Nanobody mutations against a Bacillus PadR family regulator

A proline at the start of a helix marked the site on the target, a PadR family transcriptional regulator from Bacillus. Tyrosines and an arginine-bearing loop completed the surface offered to the binder, a nanobody. All structures and outcomes here were computed predictions, not laboratory measurements.

Target sequence: MDIVEEIQLLKNKDMDQLTDPAYYILLSVLEARHGYAIMQYVEEISDGEFTVGPATLYTLVKKLEKANLVALLESGDDRRKTYKATEKGESILRSEIERRSRIVEHGKHAFQLLKEKEKSEKKER

Starting nanobody: QVQLVESGGGLVQPGGRLRLSCAASGFTSSIKMMQWYRQSPGTERELVAAIQMKNGKPDYGDSVKGRFTISRDNAKTTVYLEMNSLKPEDTATYYCSAVTEDEDYWGRGTQVTVSS

Modelled complex:
């Protein structure tokens, strides 16, 4: 990889903040999975909150593969397409999990401050 | 001796209609999903439509939404692709695919050509 491509990857923000479908697809291929199994896994781990149709799956997997976050593994006899997260994909996913965790904590803190302010205002009366 | 046989392809004018069929036979495992893909020379294979065999729920690629309809027969052995308002860019070899728990299967394809 030449220096120009490395600079583009460092400045590429298309996959810095994952959409929810992309996030769940990347989770589902931490272990090697084929397309139908990915769809099943996403629905299962989200308790049915998210489902991914075959067309969306096809599009997002191609995007993730192009970004080198997912790799296509050659399957055996039937040549079924099986995907697995790359080391880069796993790293991006870990960063995204931390980002989402921080955003959640910011929200919880804001509501705690609001609750404390309401108690203080009641006490004045 | 699993077979997927596509039929219904042909030459049609822009704005025309075609109906593709894919007959499945010889399967020992239940088919979970059937799909239509297409490929033009020099391009990547593209998902066109899919149908889940359990509930009949369809899904479509953006380029064909509103123009194409996937359906299945009551015996769940044949799927169809109704293609309306055909455009020159729909010209491709169309492939049927069947997804089971263990394997994906592919037909040999049928040619659709949209040209005046």
């Amino acid at each position: 990889m030449d220096i120009v491509e490395e600079i583009q990857l460092l400045k590429n923000k298309d996959m810095d903040q994952l959409t929810d479908p992309a996030y769940y697809i990347l989770l589902s291929v931490l272990e090697a999975r084929h397309g139908y199994a990915i769809m099943q896994y996403v629905e299962e781990i989200s308790d049915g909150e998210f489902t991914v149709g075959p067309a969306t799956l096809y599009t997002l997997v191609k995007k993730l593969e192009k970004a080198n976050l997912v790799a296509l593994l050659e399957s055996g006899d039937d040549r079924r397409k099986t995907y697995k997260a790359t080391e880069k994909g796993e790293s991006i996913l870990r960063s995204e999990i931390e980002r989402r965790s921080r955003i959640v904590e910011h929200g919880k803190h804001a509501f705690q401050l609001l609750k404390e302010k309401e108690k203080s205002e009641k006490k004045e009366r | 001796q699993v077979q997927l046989v596509e039929s219904g392809g042909g030459l049609v004018q822009p704005g025309g209609r075609l109906r593709l069929s894919c007959a499945a036979s010889g399967f020992t495992s239940s088919i979970k999903m059937m799909q239509w893909y297409r490929q033009s020379p020099g391009t990547e294979r593209e998902l066109v439509a899919a149908i889940q065999m359990k509930n009949g729920k369809p899904d479509y690629g953006d380029s064909v939404k509103g123009r194409f309809t996937i359906s299945r027969d009551n015996a769940k052995t044949t799927v169809y692709l109704e293609m309306n308002s055909l455009k020159p860019e729909d010209t491709a070899t169309y492939y049927c695919s069947a997804v089971t728990e263990d394997e994906d299967y592919w037909g040999r394809g049928t040619q659709v050509t949209v040209s005046s």

Numbering ran sequentially along each chain, without an antibody scheme. The binder's Met33, Leu47, Ala50 and Asp59 initially surrounded the target's Pro54, while CDR3 lay against the target's Arg80. Each round was compared with the parent sequence, the best design up to then.

The first round tested Asp104Met in CDR3, where the aspartate had rested against the target's Arg80 in a salt bridge. The variant looked like a worse binder than the parent sequence in the prediction. Met104 made a backbone-to-backbone hydrogen bond with the target's Arg79, which the binder's Tyr105 now also touched. Removing a negative charge beside the arginines may have outweighed these gains.

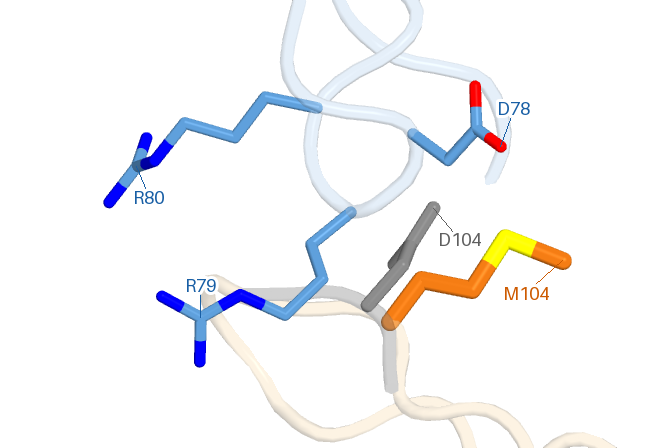
Asp104Met near the target's Asp78, Arg79 and Arg80, with the old side chain gray, the new one orange and target residues blue. Only one of the repeated predictions is pictured each time, with dashes for its possible hydrogen bonds; only those that persist from model to model count as bonds in the text.

Gln35Val+Asp104Glu came next. Gln35 in CDR1 had grazed the target's Pro54, and Asp104 had paired with Arg80. The combination probably improved binding, according to the model, and became the parent sequence. Val35 had no stable contact, while Glu104 traded the salt bridge for a backbone hydrogen bond with Arg79. The binder's Glu44 gained a salt bridge to the target's Lys66, and the backbones of its Arg45 and Glu101 bonded to the target's Lys62 and His34, respectively. The binder's Asp102 lost its backbone bond to Arg80. Keeping an acid at 104 may have helped, but neither mutation could be credited alone.

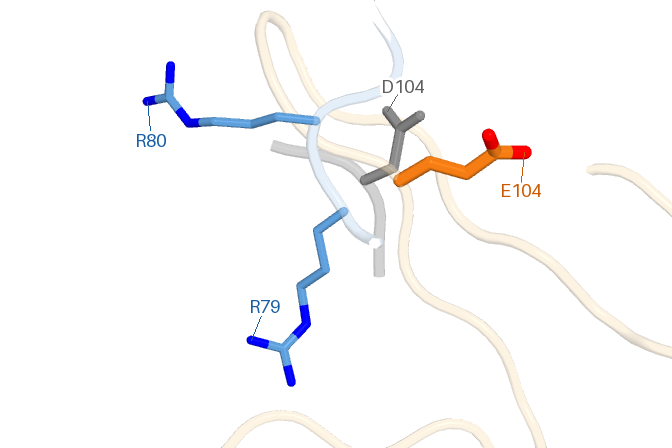
Asp104Glu with the target's Arg79 and Arg80.

Lys32Phe replaced a CDR1 lysine that had lain against the target's Tyr36. It was predicted to be highly unfavorable for binding. The model could no longer place the binder with confidence, so perhaps a rigid ring did not fit where the flexible lysine had.

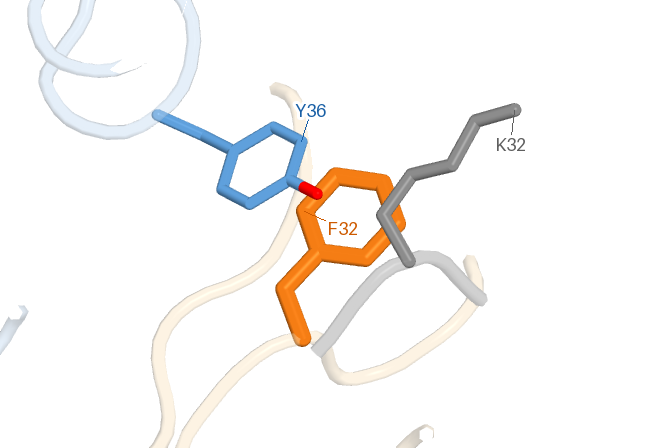
Lys32Phe beside the target's Tyr36.

Lys32Leu put an aliphatic side chain at the same Tyr36 contact. With this mutation, the complex was expected to form less readily. Leu32 still met Tyr36, but the binder's Glu103 lost its packing against the target's Arg79. Hydrophobic contact alone apparently could not substitute for lysine's reach or charge.

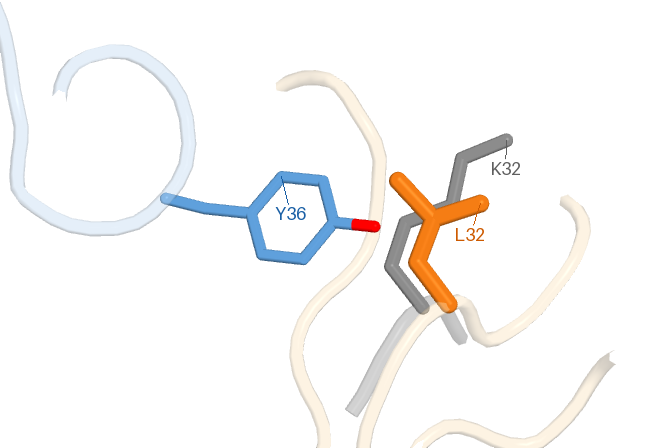
Lys32Leu beside the target's Tyr36.

Glu103Leu changed a CDR3 residue that had touched the target's Arg79 while sitting near the similarly charged Asp77. The binder bearing it was predicted to stick better than the parent sequence, and it was carried forward. Leu103 packed against both Arg79 and Arg80, and the binder's Asp102 gained contact with the target's His34 and a salt bridge to Arg80. Leucine likely relieved the repulsion while covering the arginines' hydrocarbon stems.

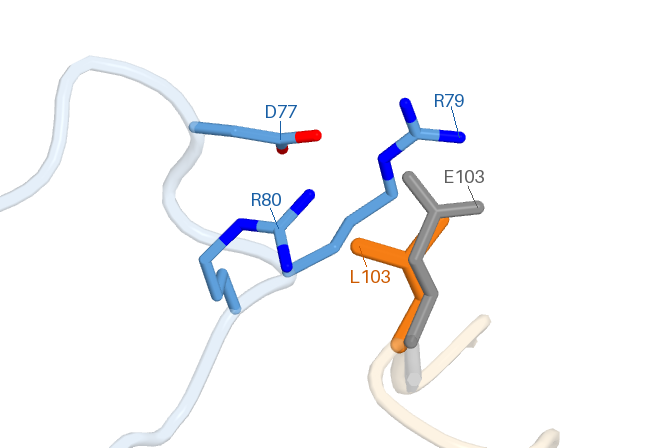
Glu103Leu among the target's Asp77, Arg79 and Arg80.

Asp102Asn removed the charge from the binder residue that now touched His34 and paired with Arg80. The model expected binding to hold roughly steady, and the parent sequence stayed. Asn102 only brushed the target's His34, Arg79 and Arg80, suggesting that the salt bridge had contributed little overall.

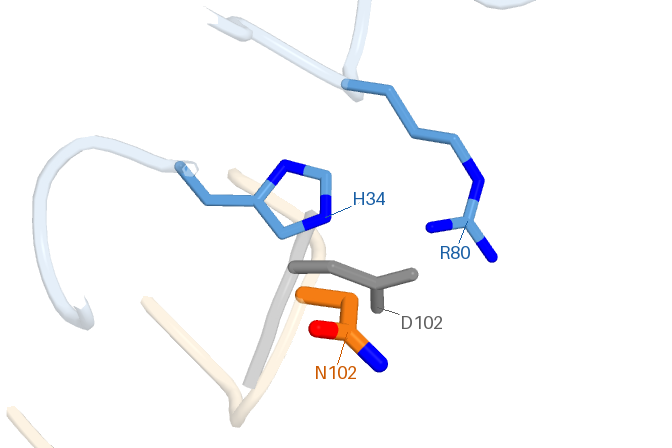
Asp102Asn with the target's His34 and Arg80.

Asp59Asn made the same substitution in CDR2, where the aspartate had packed against the target's Pro54 and hydrogen-bonded to the backbone of Ala55. The modelled variant looked like a far worse binder than the parent sequence. No reliable complex emerged. The first turn of a helix exposes backbone NH groups and carries partial positive charge, so a carboxylate plausibly suited it better than a neutral amide.

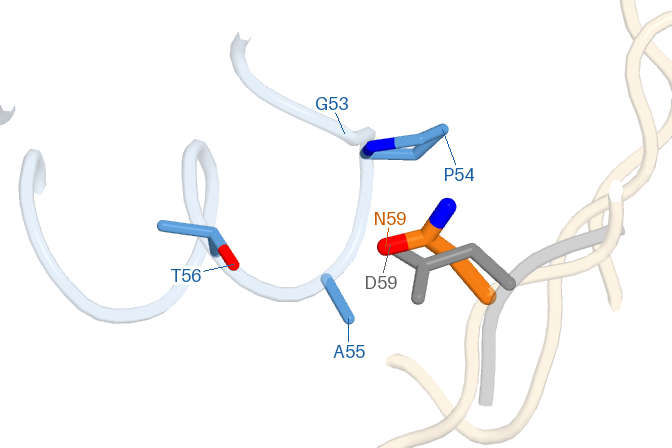
Asp59Asn beside the target's Gly53, Pro54, Ala55 and Thr56.

Lys32Val+Val99Ile altered binder residues near the target's Tyr36, which Lys32 had pressed against and Val99 in CDR3 had only skimmed. The pair probably impaired binding, by the model's estimate. Val32 kept the Tyr36 contact and Ile99 remained marginal, while the binder's Asp102 lost its packing with the target's His34. Losing the lysine may again have mattered, but the two effects could not be separated.

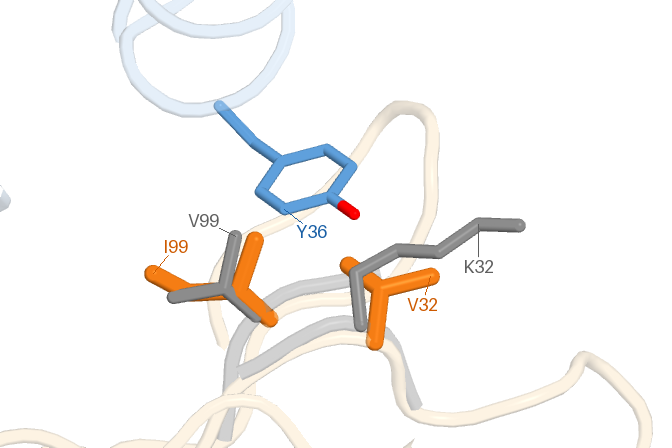
Lys32Val+Val99Ile around the target's Tyr36.

Met33Asn exchanged a CDR1 methionine that had rested on the target's Pro54. It was computed to be strongly unfavorable for binding. The binder's position became uncertain, probably because a short polar side chain covered the nonpolar proline ring poorly.

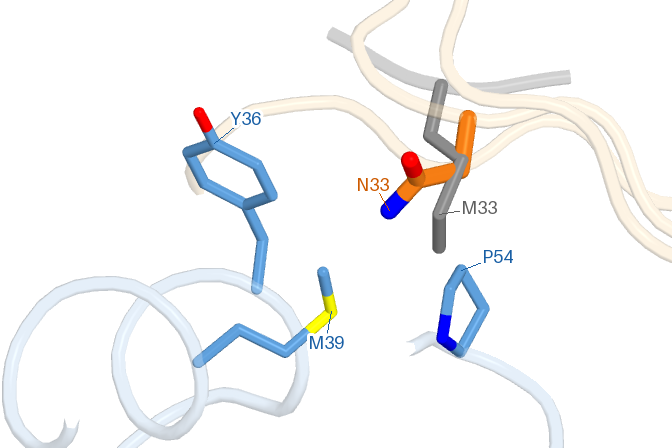
Met33Asn near the target's Tyr36, Met39 and Pro54.

Asp59Arg reversed the charge of the binder residue contacting Pro54 and the Ala55 backbone. With it, the complex was predicted to form much less readily. No dependable pose was found. A long, positive hydrogen-bond donor was presumably a poor partner for the start of the target helix.

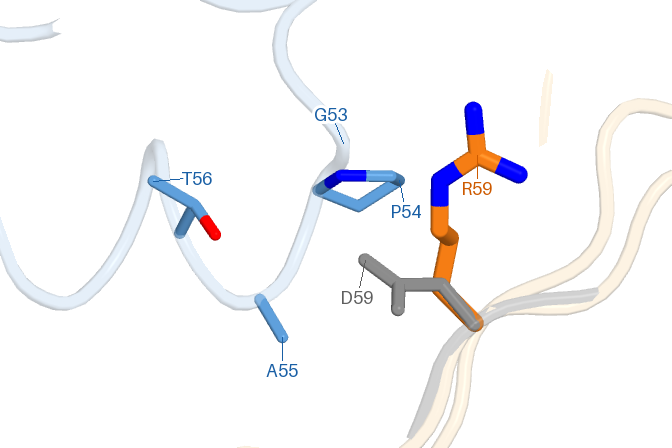
Asp59Arg, laid onto the earlier design's pose, beside the target's Gly53, Pro54, Ala55 and Thr56.

Val99Leu enlarged the CDR3 valine that had made only glancing contact with the target's Tyr36. This binder was expected to stick less well than the parent sequence. Leu99 touched Tyr36 just as lightly, so the contacts did not explain the decline.

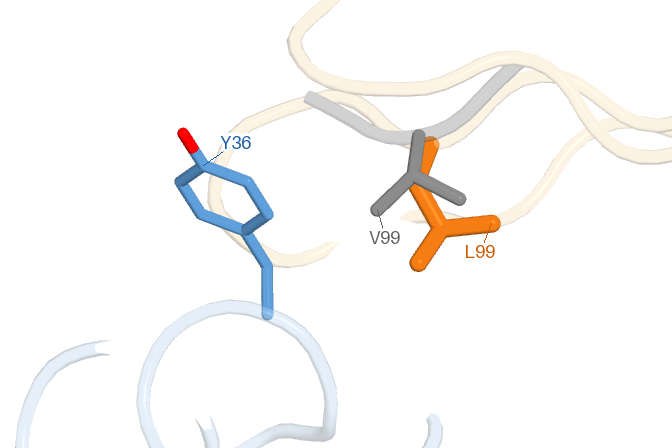
Val99Leu near the target's Tyr36.

Leu103Lys put a positive charge where the binder's leucine had covered the target's Arg79 and Arg80. The model expected binding to fall sharply. Lys103 found no lasting contact, the binder's Glu101 and Asp102 both lost the target's His34, and the Asp102 salt bridge to Arg80 disappeared. Repulsion from the arginines likely outweighed any attraction to Asp77 and unsettled the loop.

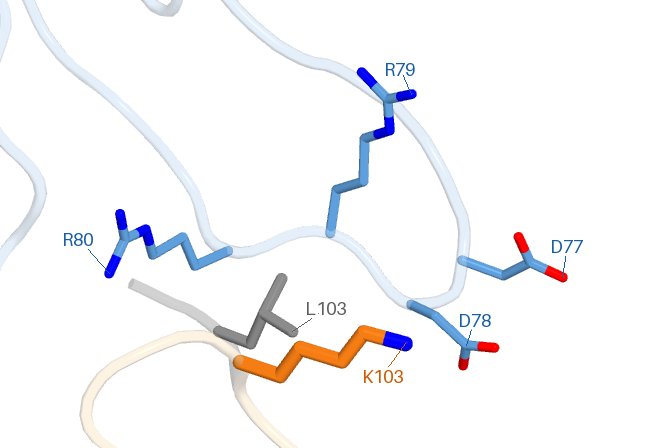
Leu103Lys among the target's Asp77, Asp78, Arg79 and Arg80.

Asp102Trp+Glu104Leu replaced two CDR3 acids. Asp102 had engaged the target's His34 and Arg80, and Glu104 had bonded backbone to backbone with Arg79. The variant looked like a much worse binder than the parent sequence in the calculation. It had no trustworthy docked structure. Tryptophan's bulk, the loss of negative charge, or both could have been responsible.

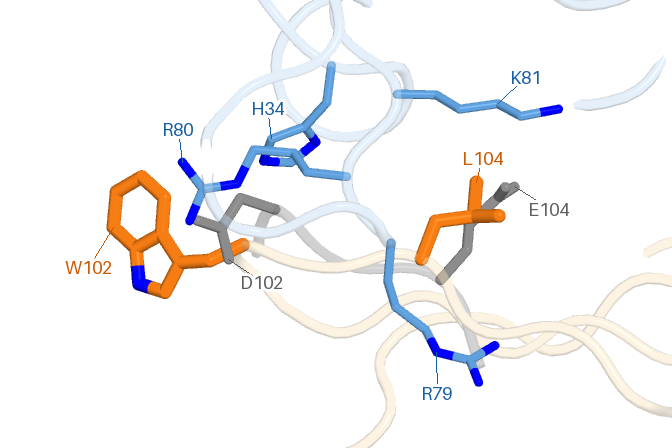
Asp102Trp+Glu104Leu with the target's His34, Arg79, Arg80 and Lys81.

Asp59Ser offered a small hydroxyl in place of the binder carboxylate at Pro54 and Ala55. Judging by the prediction, it probably impaired binding severely. Again the model could not settle on a complex. Amide, basic and hydroxyl replacements had all fared alike, suggesting that the helix start depended on aspartate's negative charge.

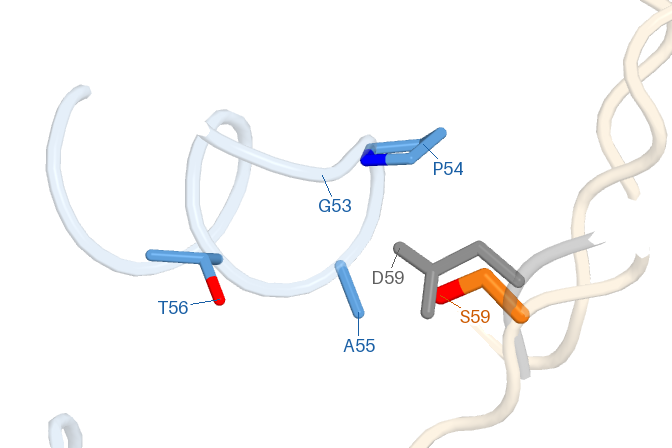
Asp59Ser beside the target's Gly53, Pro54, Ala55 and Thr56.

Gln52Phe changed a CDR2 glutamine that had made no consistent contact with the target. It was predicted to be favorable for binding and was kept. Phe52 packed against the target's Tyr36, Met39 and Pro54. Its ring probably filled out a nonpolar patch that glutamine had left unused.

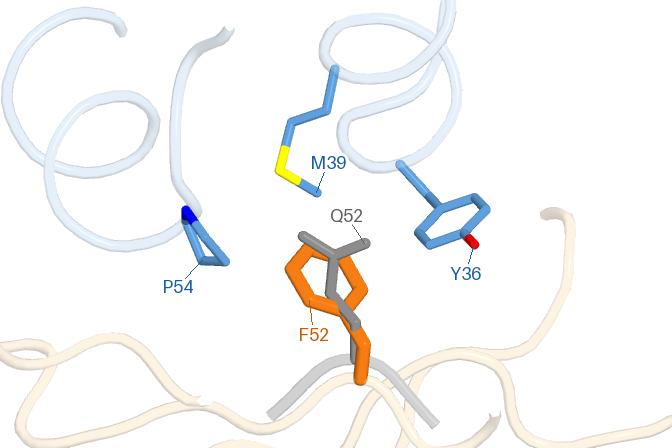
Gln52Phe with the target's Tyr36, Met39 and Pro54.

The best design overall carried Gln35Val+Gln52Phe+Glu103Leu+Asp104Glu. It was predicted to bind far better than the starting nanobody, with moderate confidence in its interface.

Final nanobody: QVQLVESGGGLVQPGGRLRLSCAASGFTSSIKMMVWYRQSPGTERELVAAIFMKNGKPDYGDSVKGRFTISRDNAKTTVYLEMNSLKPEDTATYYCSAVTEDLEYWGRGTQVTVSS

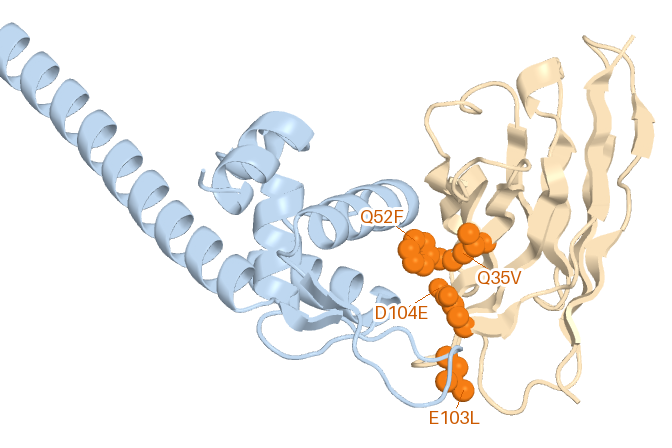
The whole final complex, with the target pale blue, the binder pale orange and side chains that differ from the start as orange spheres.

Taken together, the predictions favored nonpolar cover over the target's Tyr36, Met39 and Pro54, supplied by the binder's Met33 and Phe52, with Lys32 against Tyr36 and Asp59 at the Ala55 backbone. The framework contributed too, although it was never varied: Tyr37, Arg45 and Leu47 met the target's Tyr58, and Glu44 paired with its Lys62 and Lys66. At the target's arginine loop, the predictions favored leucine at binder position 103 and, less certainly, an acid at 104, while 102 accepted aspartate or asparagine. They argued against replacing Asp59, putting hydrophobic residues at 32, introducing asparagine at 33, enlarging Val99, placing either charge at 103, especially a positive one, and swapping both CDR3 acids at 102 and 104 for bulky nonpolar side chains.